Substitutions in a nanobody against Arabidopsis GEK1

The target was D-aminoacyl-tRNA deacylase (GEK1) from Arabidopsis thaliana.

Target sequence: MVTLIVATTADPASINPAAALLAMPGWTAGPILPPDIKSFSNKQTRVIQHDRSIVKEDDLDLRWEEATGEVVDEVIFLSRHTAVSNRPALTVHPIGVLHLKDGESPPQGGKPGWAALPSTRIGPWFRLLKKMAEAHGLVPEFEITLEATHHGPITNKPTMFLEIGSTEEYWKRQDAAQVMALLMWEGLGLGGSEEVGKWKSETGKRKVLLGIGGGHYAPRHMDIALKDDIWVGHLLSGYSLPMEDPTQTKTTPGENYIGGNWRQSIKAAFEATKASFPGGEILAHLDHKSFKGWQKKAITEFLAEESINVGKPNDFT

Starting nanobody, numbered sequentially along the chain: EVQLVESGGGLVQPGGSLRLSCAASGFTFSSYEMSWVRQAPGKGLEWVAVIYSGGSETDYVDSVKGRFTISRDNAKKSLYLQMNSLRAEDTAVYYCARISEDYDSGYYGMDVRGQGTLVTVSS

This is the structural model for those sequences.
Amino acid sequence: MVTLIVATTADPASINPAAALLAMPGWTAGPILPPDIKSFSNKQTRVIQHDRSIVKEDDLDLRWEEATGEVVDEVIFLSRHTAVSNRPALTVHPIGVLHLKDGESPPQGGKPGWAALPSTRIGPWFRLLKKMAEAHGLVPEFEITLEATHHGPITNKPTMFLEIGSTEEYWKRQDAAQVMALLMWEGLGLGGSEEVGKWKSETGKRKVLLGIGGGHYAPRHMDIALKDDIWVGHLLSGYSLPMEDPTQTKTTPGENYIGGNWRQSIKAAFEATKASFPGGEILAHLDHKSFKGWQKKAITEFLAEESINVGKPNDFT
Amino acid sequence: EVQLVESGGGLVQPGGSLRLSCAASGFTFSSYEMSWVRQAPGKGLEWVAVIYSGGSETDYVDSVKGRFTISRDNAKKSLYLQMNSLRAEDTAVYYCARISEDYDSGYYGMDVRGQGTLVTVSS
Repeated sequence: MVTLIVATTADPASINPAAALLAMPGWTAGPILPPDIKSFSNKQTRVIQHDRSIVKEDDLDLRWEEATGEVVDEVIFLSRHTAVSNRPALTVHPIGVLHLKDGESPPQGGKPGWAALPSTRIGPWFRLLKKMAEAHGLVPEFEITLEATHHGPITNKPTMFLEIGSTEEYWKRQDAAQVMALLMWEGLGLGGSEEVGKWKSETGKRKVLLGIGGGHYAPRHMDIALKDDIWVGHLLSGYSLPMEDPTQTKTTPGENYIGGNWRQSIKAAFEATKASFPGGEILAHLDHKSFKGWQKKAITEFLAEESINVGKPNDFT
Repeated sequence: EVQLVESGGGLVQPGGSLRLSCAASGFTFSSYEMSWVRQAPGKGLEWVAVIYSGGSETDYVDSVKGRFTISRDNAKKSLYLQMNSLRAEDTAVYYCARISEDYDSGYYGMDVRGQGTLVTVSS
């Protein structure tokens, strides 16, 4: 079983970290995947380089298996980060398209109502990245942050994105690319050290964060993710929790449930998180400031109905 | 300093055609996925089409597939929407948008900056 790292030549924030990683010892040329995707191998790690938008190449895990006979264990995407603020950042996040209903087309890949299996490495690698970025002088220039669950492509195995942002000047930064390469080198144990962030059946009972609410950069959930031994599943920001305001629909509050996709979003994210962390203790953490009273009540009642445990920050030990 | 200026809207009969344009400035146009978004009278925003930074990859909302074509000219920093076989339900203000991954503002990462261009499809 192999780790598949995906880069695209169309994006300097993608290809530069991949090139920095491939410059380290032990890489050999691998097969060419259809239609013309180069690959490289080192131990249990495979790097592929395509030339399209990173979110448009679906099912690369299954396509690798078809072409090589090797089963993919997880997928790591290397990408640029874009932001309205244009602030420099190094980011880690799970993927999914939870705000769209069946029949809607996602403009940034994936499929509607879907949450990919989150990589178990999201939490541990976020903490490792923060330490490495600090040690290499990238902080405070670069903000080191999680992102909430968003976009595609479609995958079938545990997935995460590693990103450099947020403008062309920073996408091209070779020191940031080197830190991302070092993260992958150390995190996958390619230099001979023990790898970081793999979930084993013996790991069970560890706390797994399911983030509910907040903004795109998950500030309240990040405080929890910085604690030792905390694992991170999906992080649902407000945009993944569309809720129809009952005062705008003229419904009787006690007789009607709150419309919108928020139930399906929570359930999809919970089930994907559960599948990635067998035996884990999943705790939903609500960013209370991001909710009005009627929203918080509805979410809390739904979580109870679904037997999804709620965790306060101190419950993550 | 990001600016997006839409043009090309107007009054057209059902079955007619229009070509919308968007002039972009203040950012590296060729590096961003670009999109068209529309707002029908009294409705929320609806995503219409996206074109990826290389210009060869596109996607559309189902209601416009086969009728609308998004395109871009990176040298001119311009985005286009060719609209054919127009229907009354296509009546809306059309905005061009830069796509950004921080979804907190705008419409699910659609960074709308311009005033839009009105398309009215009426007999």

All structures and binding effects described here came from computation, not from experiment.

The first mutant was Y103F+D104E, in the binder's CDR3. Tyr103 had hydrogen-bonded to target Gln108 and rested against His150 and Tyr239, while Asp104 had lain against target Gly215 and His216. Predicted affinity decreased, and the starting design remained the baseline. Phe103 lost Gln108, and Glu104 kept His216 but left Gly215. Either the missing hydroxyl or the longer acid could have been responsible.

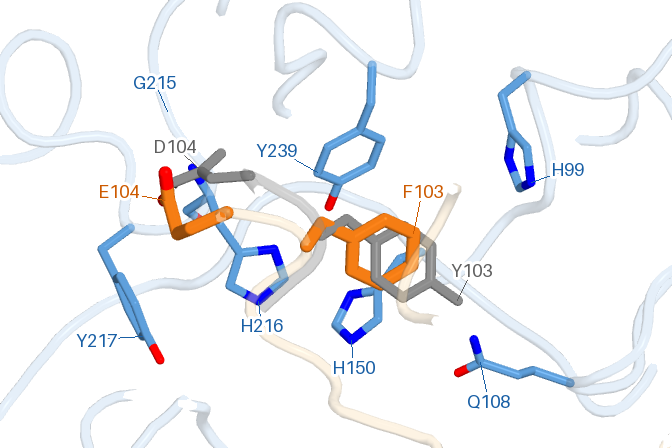
Y103F+D104E near target Gln108, His150 and His216, with old side chains gray, new ones orange and target residues blue. Only one of the repeated predictions is pictured each time, with dashes for its possible hydrogen bonds; a bond that most other predictions lack is treated as absent in the text.

Y103W+G109Y replaced the same tyrosine and a glycine with no stable target contact. The predicted effect was strongly negative. The binder could no longer be placed reliably on the target. Two bulkier residues may have distorted CDR3, but their effects were not separated.

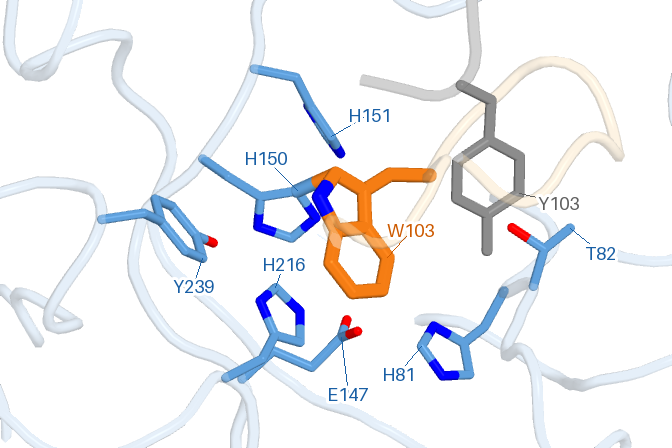
Y103W near target His150, His216 and Tyr239, with the old binder overlaid on the new pose.

In R98H+E101Y+Y103L, the tyrosine changed along with Arg98, which had grazed target Ala83, Val84 and Asn86, and Glu101, whose backbone had hydrogen-bonded to target Thr82 and His216. Glu101 also sat near the target's like-charged Glu147 and Glu163. Predicted affinity decreased sharply, and no dependable binding geometry emerged. Any relief of charge repulsion was apparently outweighed by other changes to the loop.

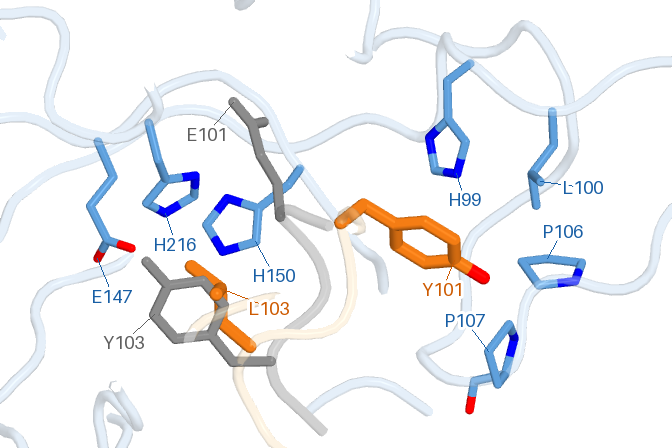
E101Y+Y103L near target Glu147, His150 and His216, with the old binder overlaid on the new pose.

I99M+M110F altered two CDR3 residues: Ile99 had touched target Gln108, and Met110 target Pro107. A large decrease in predicted affinity followed. Met99 reached both target residues, but Phe110 made no lasting contact, and the binder lost hydrogen bonds to the backbone of target Thr82 and Val84. The rigid phenyl ring may have shifted the loop, although neither substitution was tested alone.

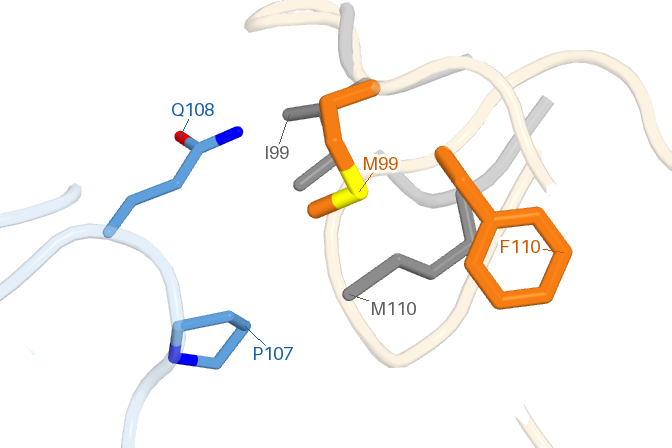
I99M+M110F beside target Pro107 and Gln108.

S31N+I99M+S100T+S105W spanned CDR1 and CDR3. Ser31 had contacted target Arg80 and Trp171, and Ile99 target Gln108. Ser100 had hydrogen-bonded to the backbone of target Val84, a residue that binder Ser105 only brushed. The predicted effect was positive, and this mutant became the baseline. Asn31 added a hydrogen bond to target Glu168, and Met99 stayed against target Gln108. Thr100 traded its hydrogen bond for packing against target Thr82 and Ala83, while Trp105 lay on target Val84. The amide's longer reach and the added nonpolar contact plausibly helped, but the credit belonged to the set.

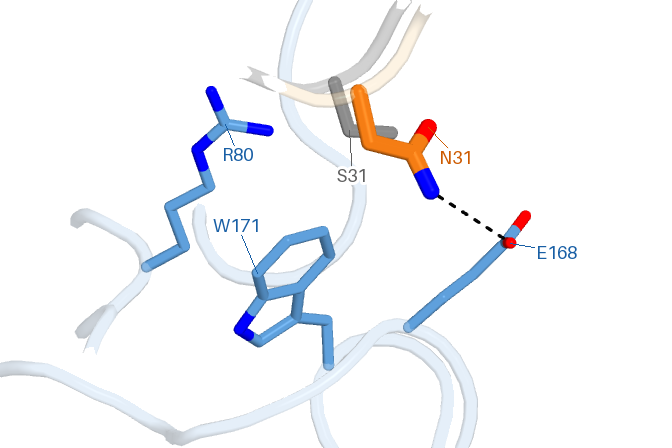
S31N among target Arg80, Glu168 and Trp171.

Y32W+Y103W+W105F exchanged aromatic residues. Tyr32 had touched target Thr82 and Trp171, Tyr103 target Gln108, His150 and Tyr239, and Trp105 target Val84. Predicted affinity was essentially unchanged, so the baseline stayed. Trp103 added contact with target His99 and a hydrogen bond to Gln108, and Phe105 kept Val84. However, Trp32 lost Trp171, and binder Glu57 lost its salt bridge to target Arg52. Gains and losses may have cancelled.

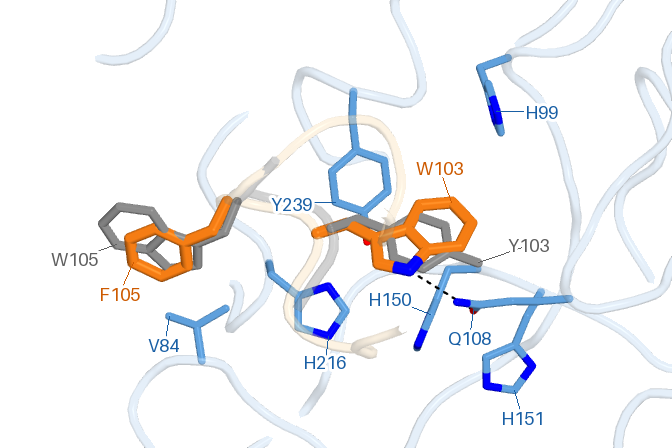
Y103W+W105F with target Val84, His99, Gln108 and Tyr239.

Next came Y52T+D102M+Y108S. In CDR2, Tyr52 had lain against target Ser53, Val55 and Lys56 and hydrogen-bonded to the Pro107 backbone. Asp102 had touched target Ala83 and Tyr217, and binder Tyr108 target His99 and Tyr239. The predicted effect was large and negative, leaving the binder's placement uncertain. Replacing two broad rings with small side chains probably removed useful packing, though losing the aspartate may also have mattered.

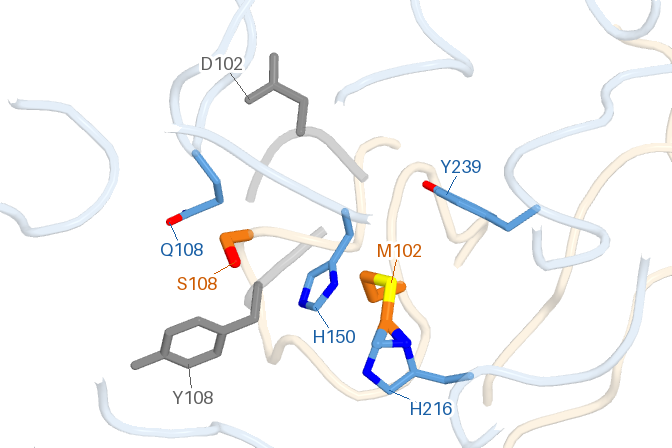
D102M+Y108S near target Gln108, His216 and Tyr239, with the old binder overlaid on the new pose.

Y103W was then made alone, at the site formed by target Gln108, His150 and Tyr239. Predicted affinity decreased greatly, and the modelled complex was too uncertain to assign contacts. The larger indole may have been hard to accommodate, yet it had been tolerated in Y32W+Y103W+W105F, so size was not a full explanation.

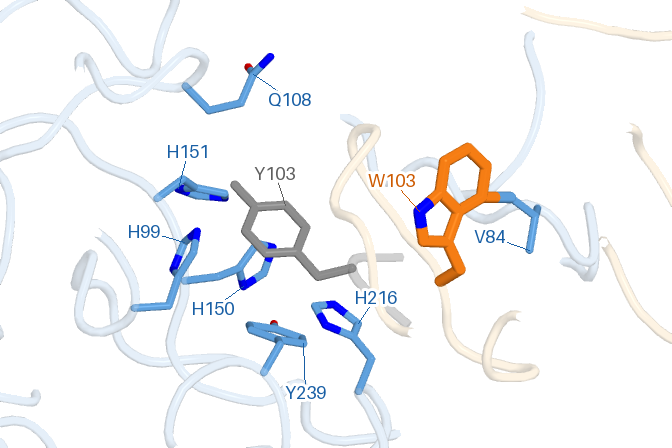
Y103W with target Gln108, His150 and Tyr239.

S56K+W105F changed a CDR2 serine that had no persistent contact and the tryptophan on target Val84. The predicted effect was neutral, and neither substitution was kept. The new lysine found no steady partner, while Phe105 still met Val84, suggesting that a single ring was enough there.

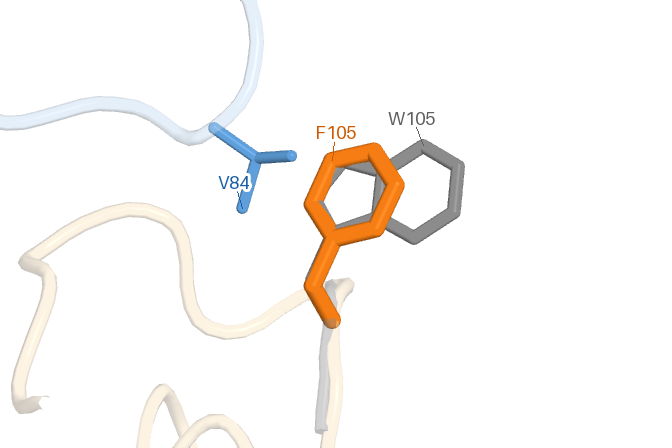
W105F beside target Val84.

S56K+Y103W paired that same serine substitution with replacement of the tyrosine facing target Gln108, His150 and Tyr239. Predicted affinity held about level, and the baseline was retained. Trp103 additionally reached target His99 and His151, and binder Tyr60 and Asp62 gained hydrogen bonds to target Ser105, but some CDR2 packing was lost. Because the lysine again made no stable contact, it was unclear why the pair fared so much better than Y103W alone.

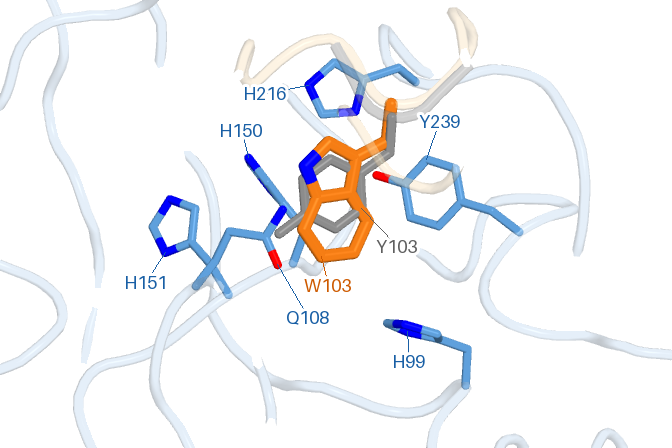
Y103W among target His99, Gln108, His150, His151 and Tyr239.

W105Y changed only the ring resting on target Val84. Predicted affinity increased, making this the new baseline. Tyr105 had the same partner, so the contacts did not explain the gain. Since the phenylalanine mutants had been neutral, a smaller ring with a polar group may have suited a partly exposed position.

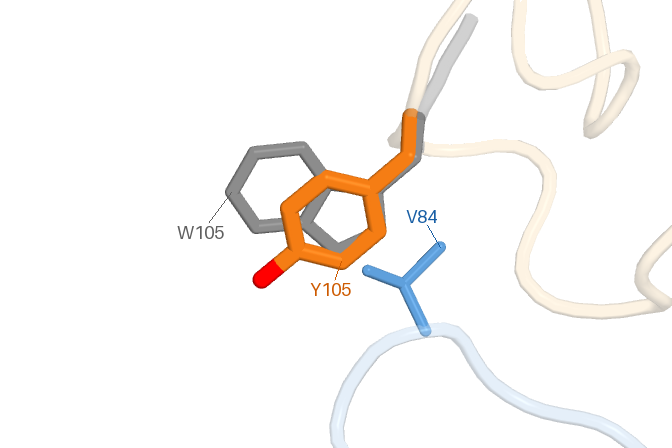
W105Y next to target Val84.

In S53T+S56Q+Y103W, binder Ser53 had lightly touched target Arg80, and Ser56 had lacked a regular partner. Tyr103 had occupied its usual site, hydrogen-bonded to target Gln108. The predicted effect was strongly negative, with no trustworthy placement of the binder. Trp103 was the likeliest cause, given its earlier result alone.

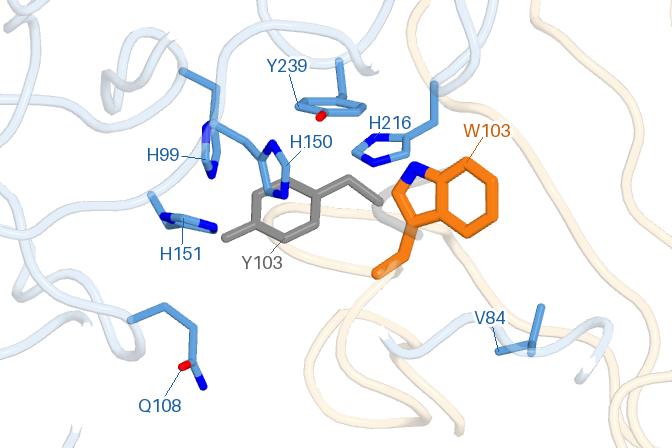
Y103W near target Gln108, His150, His216 and Tyr239.

S53T by itself added a methyl group to the binder serine at the edge of target Arg80. Predicted affinity increased slightly, and the substitution joined the baseline. Thr53 still only skimmed Arg80, but binder Glu57 gained packing against target Lys56, perhaps because the branched side chain steadied CDR2. This also argued against Thr53 alone having caused the preceding decrease.

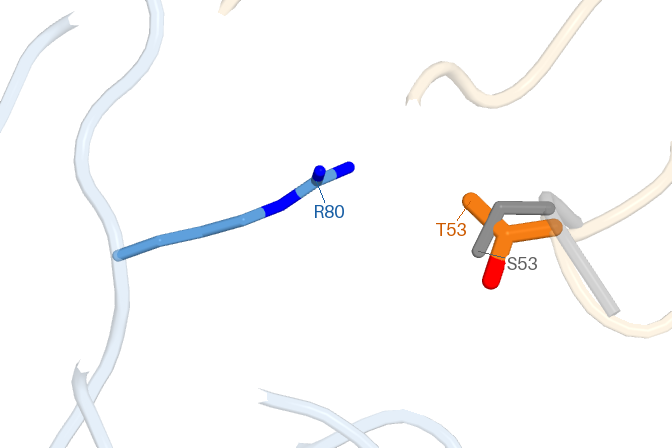
S53T beside target Arg80.

Y105H replaced the tyrosine lying on target Val84. There was a small positive predicted effect, and the histidine was kept. His105 retained the Val84 contact, consistent with a preference for a compact, polar ring, although no new interaction accounted for the gain.

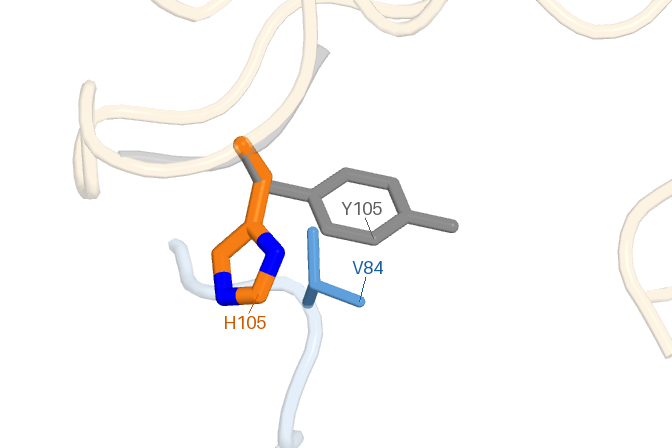
Y105H beside target Val84.

The best design overall carried S31N+S53T+I99M+S100T+S105H. Its predicted affinity was far higher than that of the starting nanobody, and its interface was modelled with confidence.

Final sequence: EVQLVESGGGLVQPGGSLRLSCAASGFTFSNYEMSWVRQAPGKGLEWVAVIYTGGSETDYVDSVKGRFTISRDNAKKSLYLQMNSLRAEDTAVYYCARMTEDYDHGYYGMDVRGQGTLVTVSS

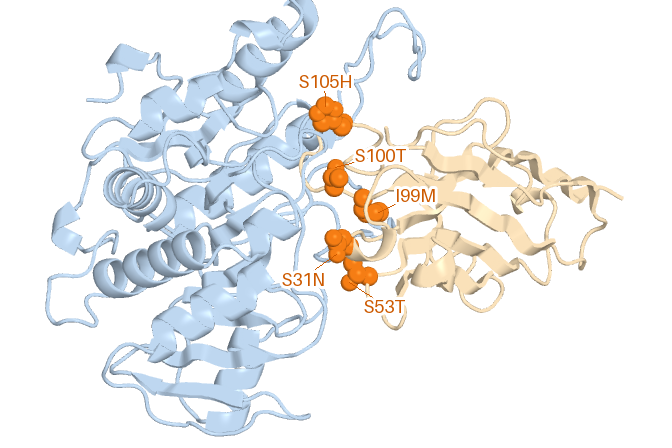
The final complex, with the target pale blue, the binder pale orange and side chains that differ from the start as orange spheres.

The predictions favored an interface built largely on CDR3 contacts with target loops. Binder Thr100, Glu101 and Asp102 followed target Thr82 to Val84, using close packing and backbone hydrogen bonds, while the short acid Asp104 met target Gly215 and His216. Tyrosines at binder positions 103 and 108 shared target Tyr239, and a polar ring at 105, histidine or tyrosine, best suited target Val84. The favored set also included an amide at binder position 31 reaching target Glu168, threonine at 53 and methionine at 99. Binder Trp47, Val50 and Tyr52 gathered around target Pro107, and the binder acids Glu33, Glu57 and Asp59 paired with target Arg80, Arg52 and Lys56, respectively, though of these binder residues only Tyr52 was ever varied.

The predictions argued for keeping Tyr103, since no mutant replacing it improved on its baseline and tryptophan was erratic. They also disfavored mutants that shrank binder Tyr52 and Tyr108 or put aromatic rings at binder positions 101, 109 or 110, with the caution that those substitutions were seen only in combinations.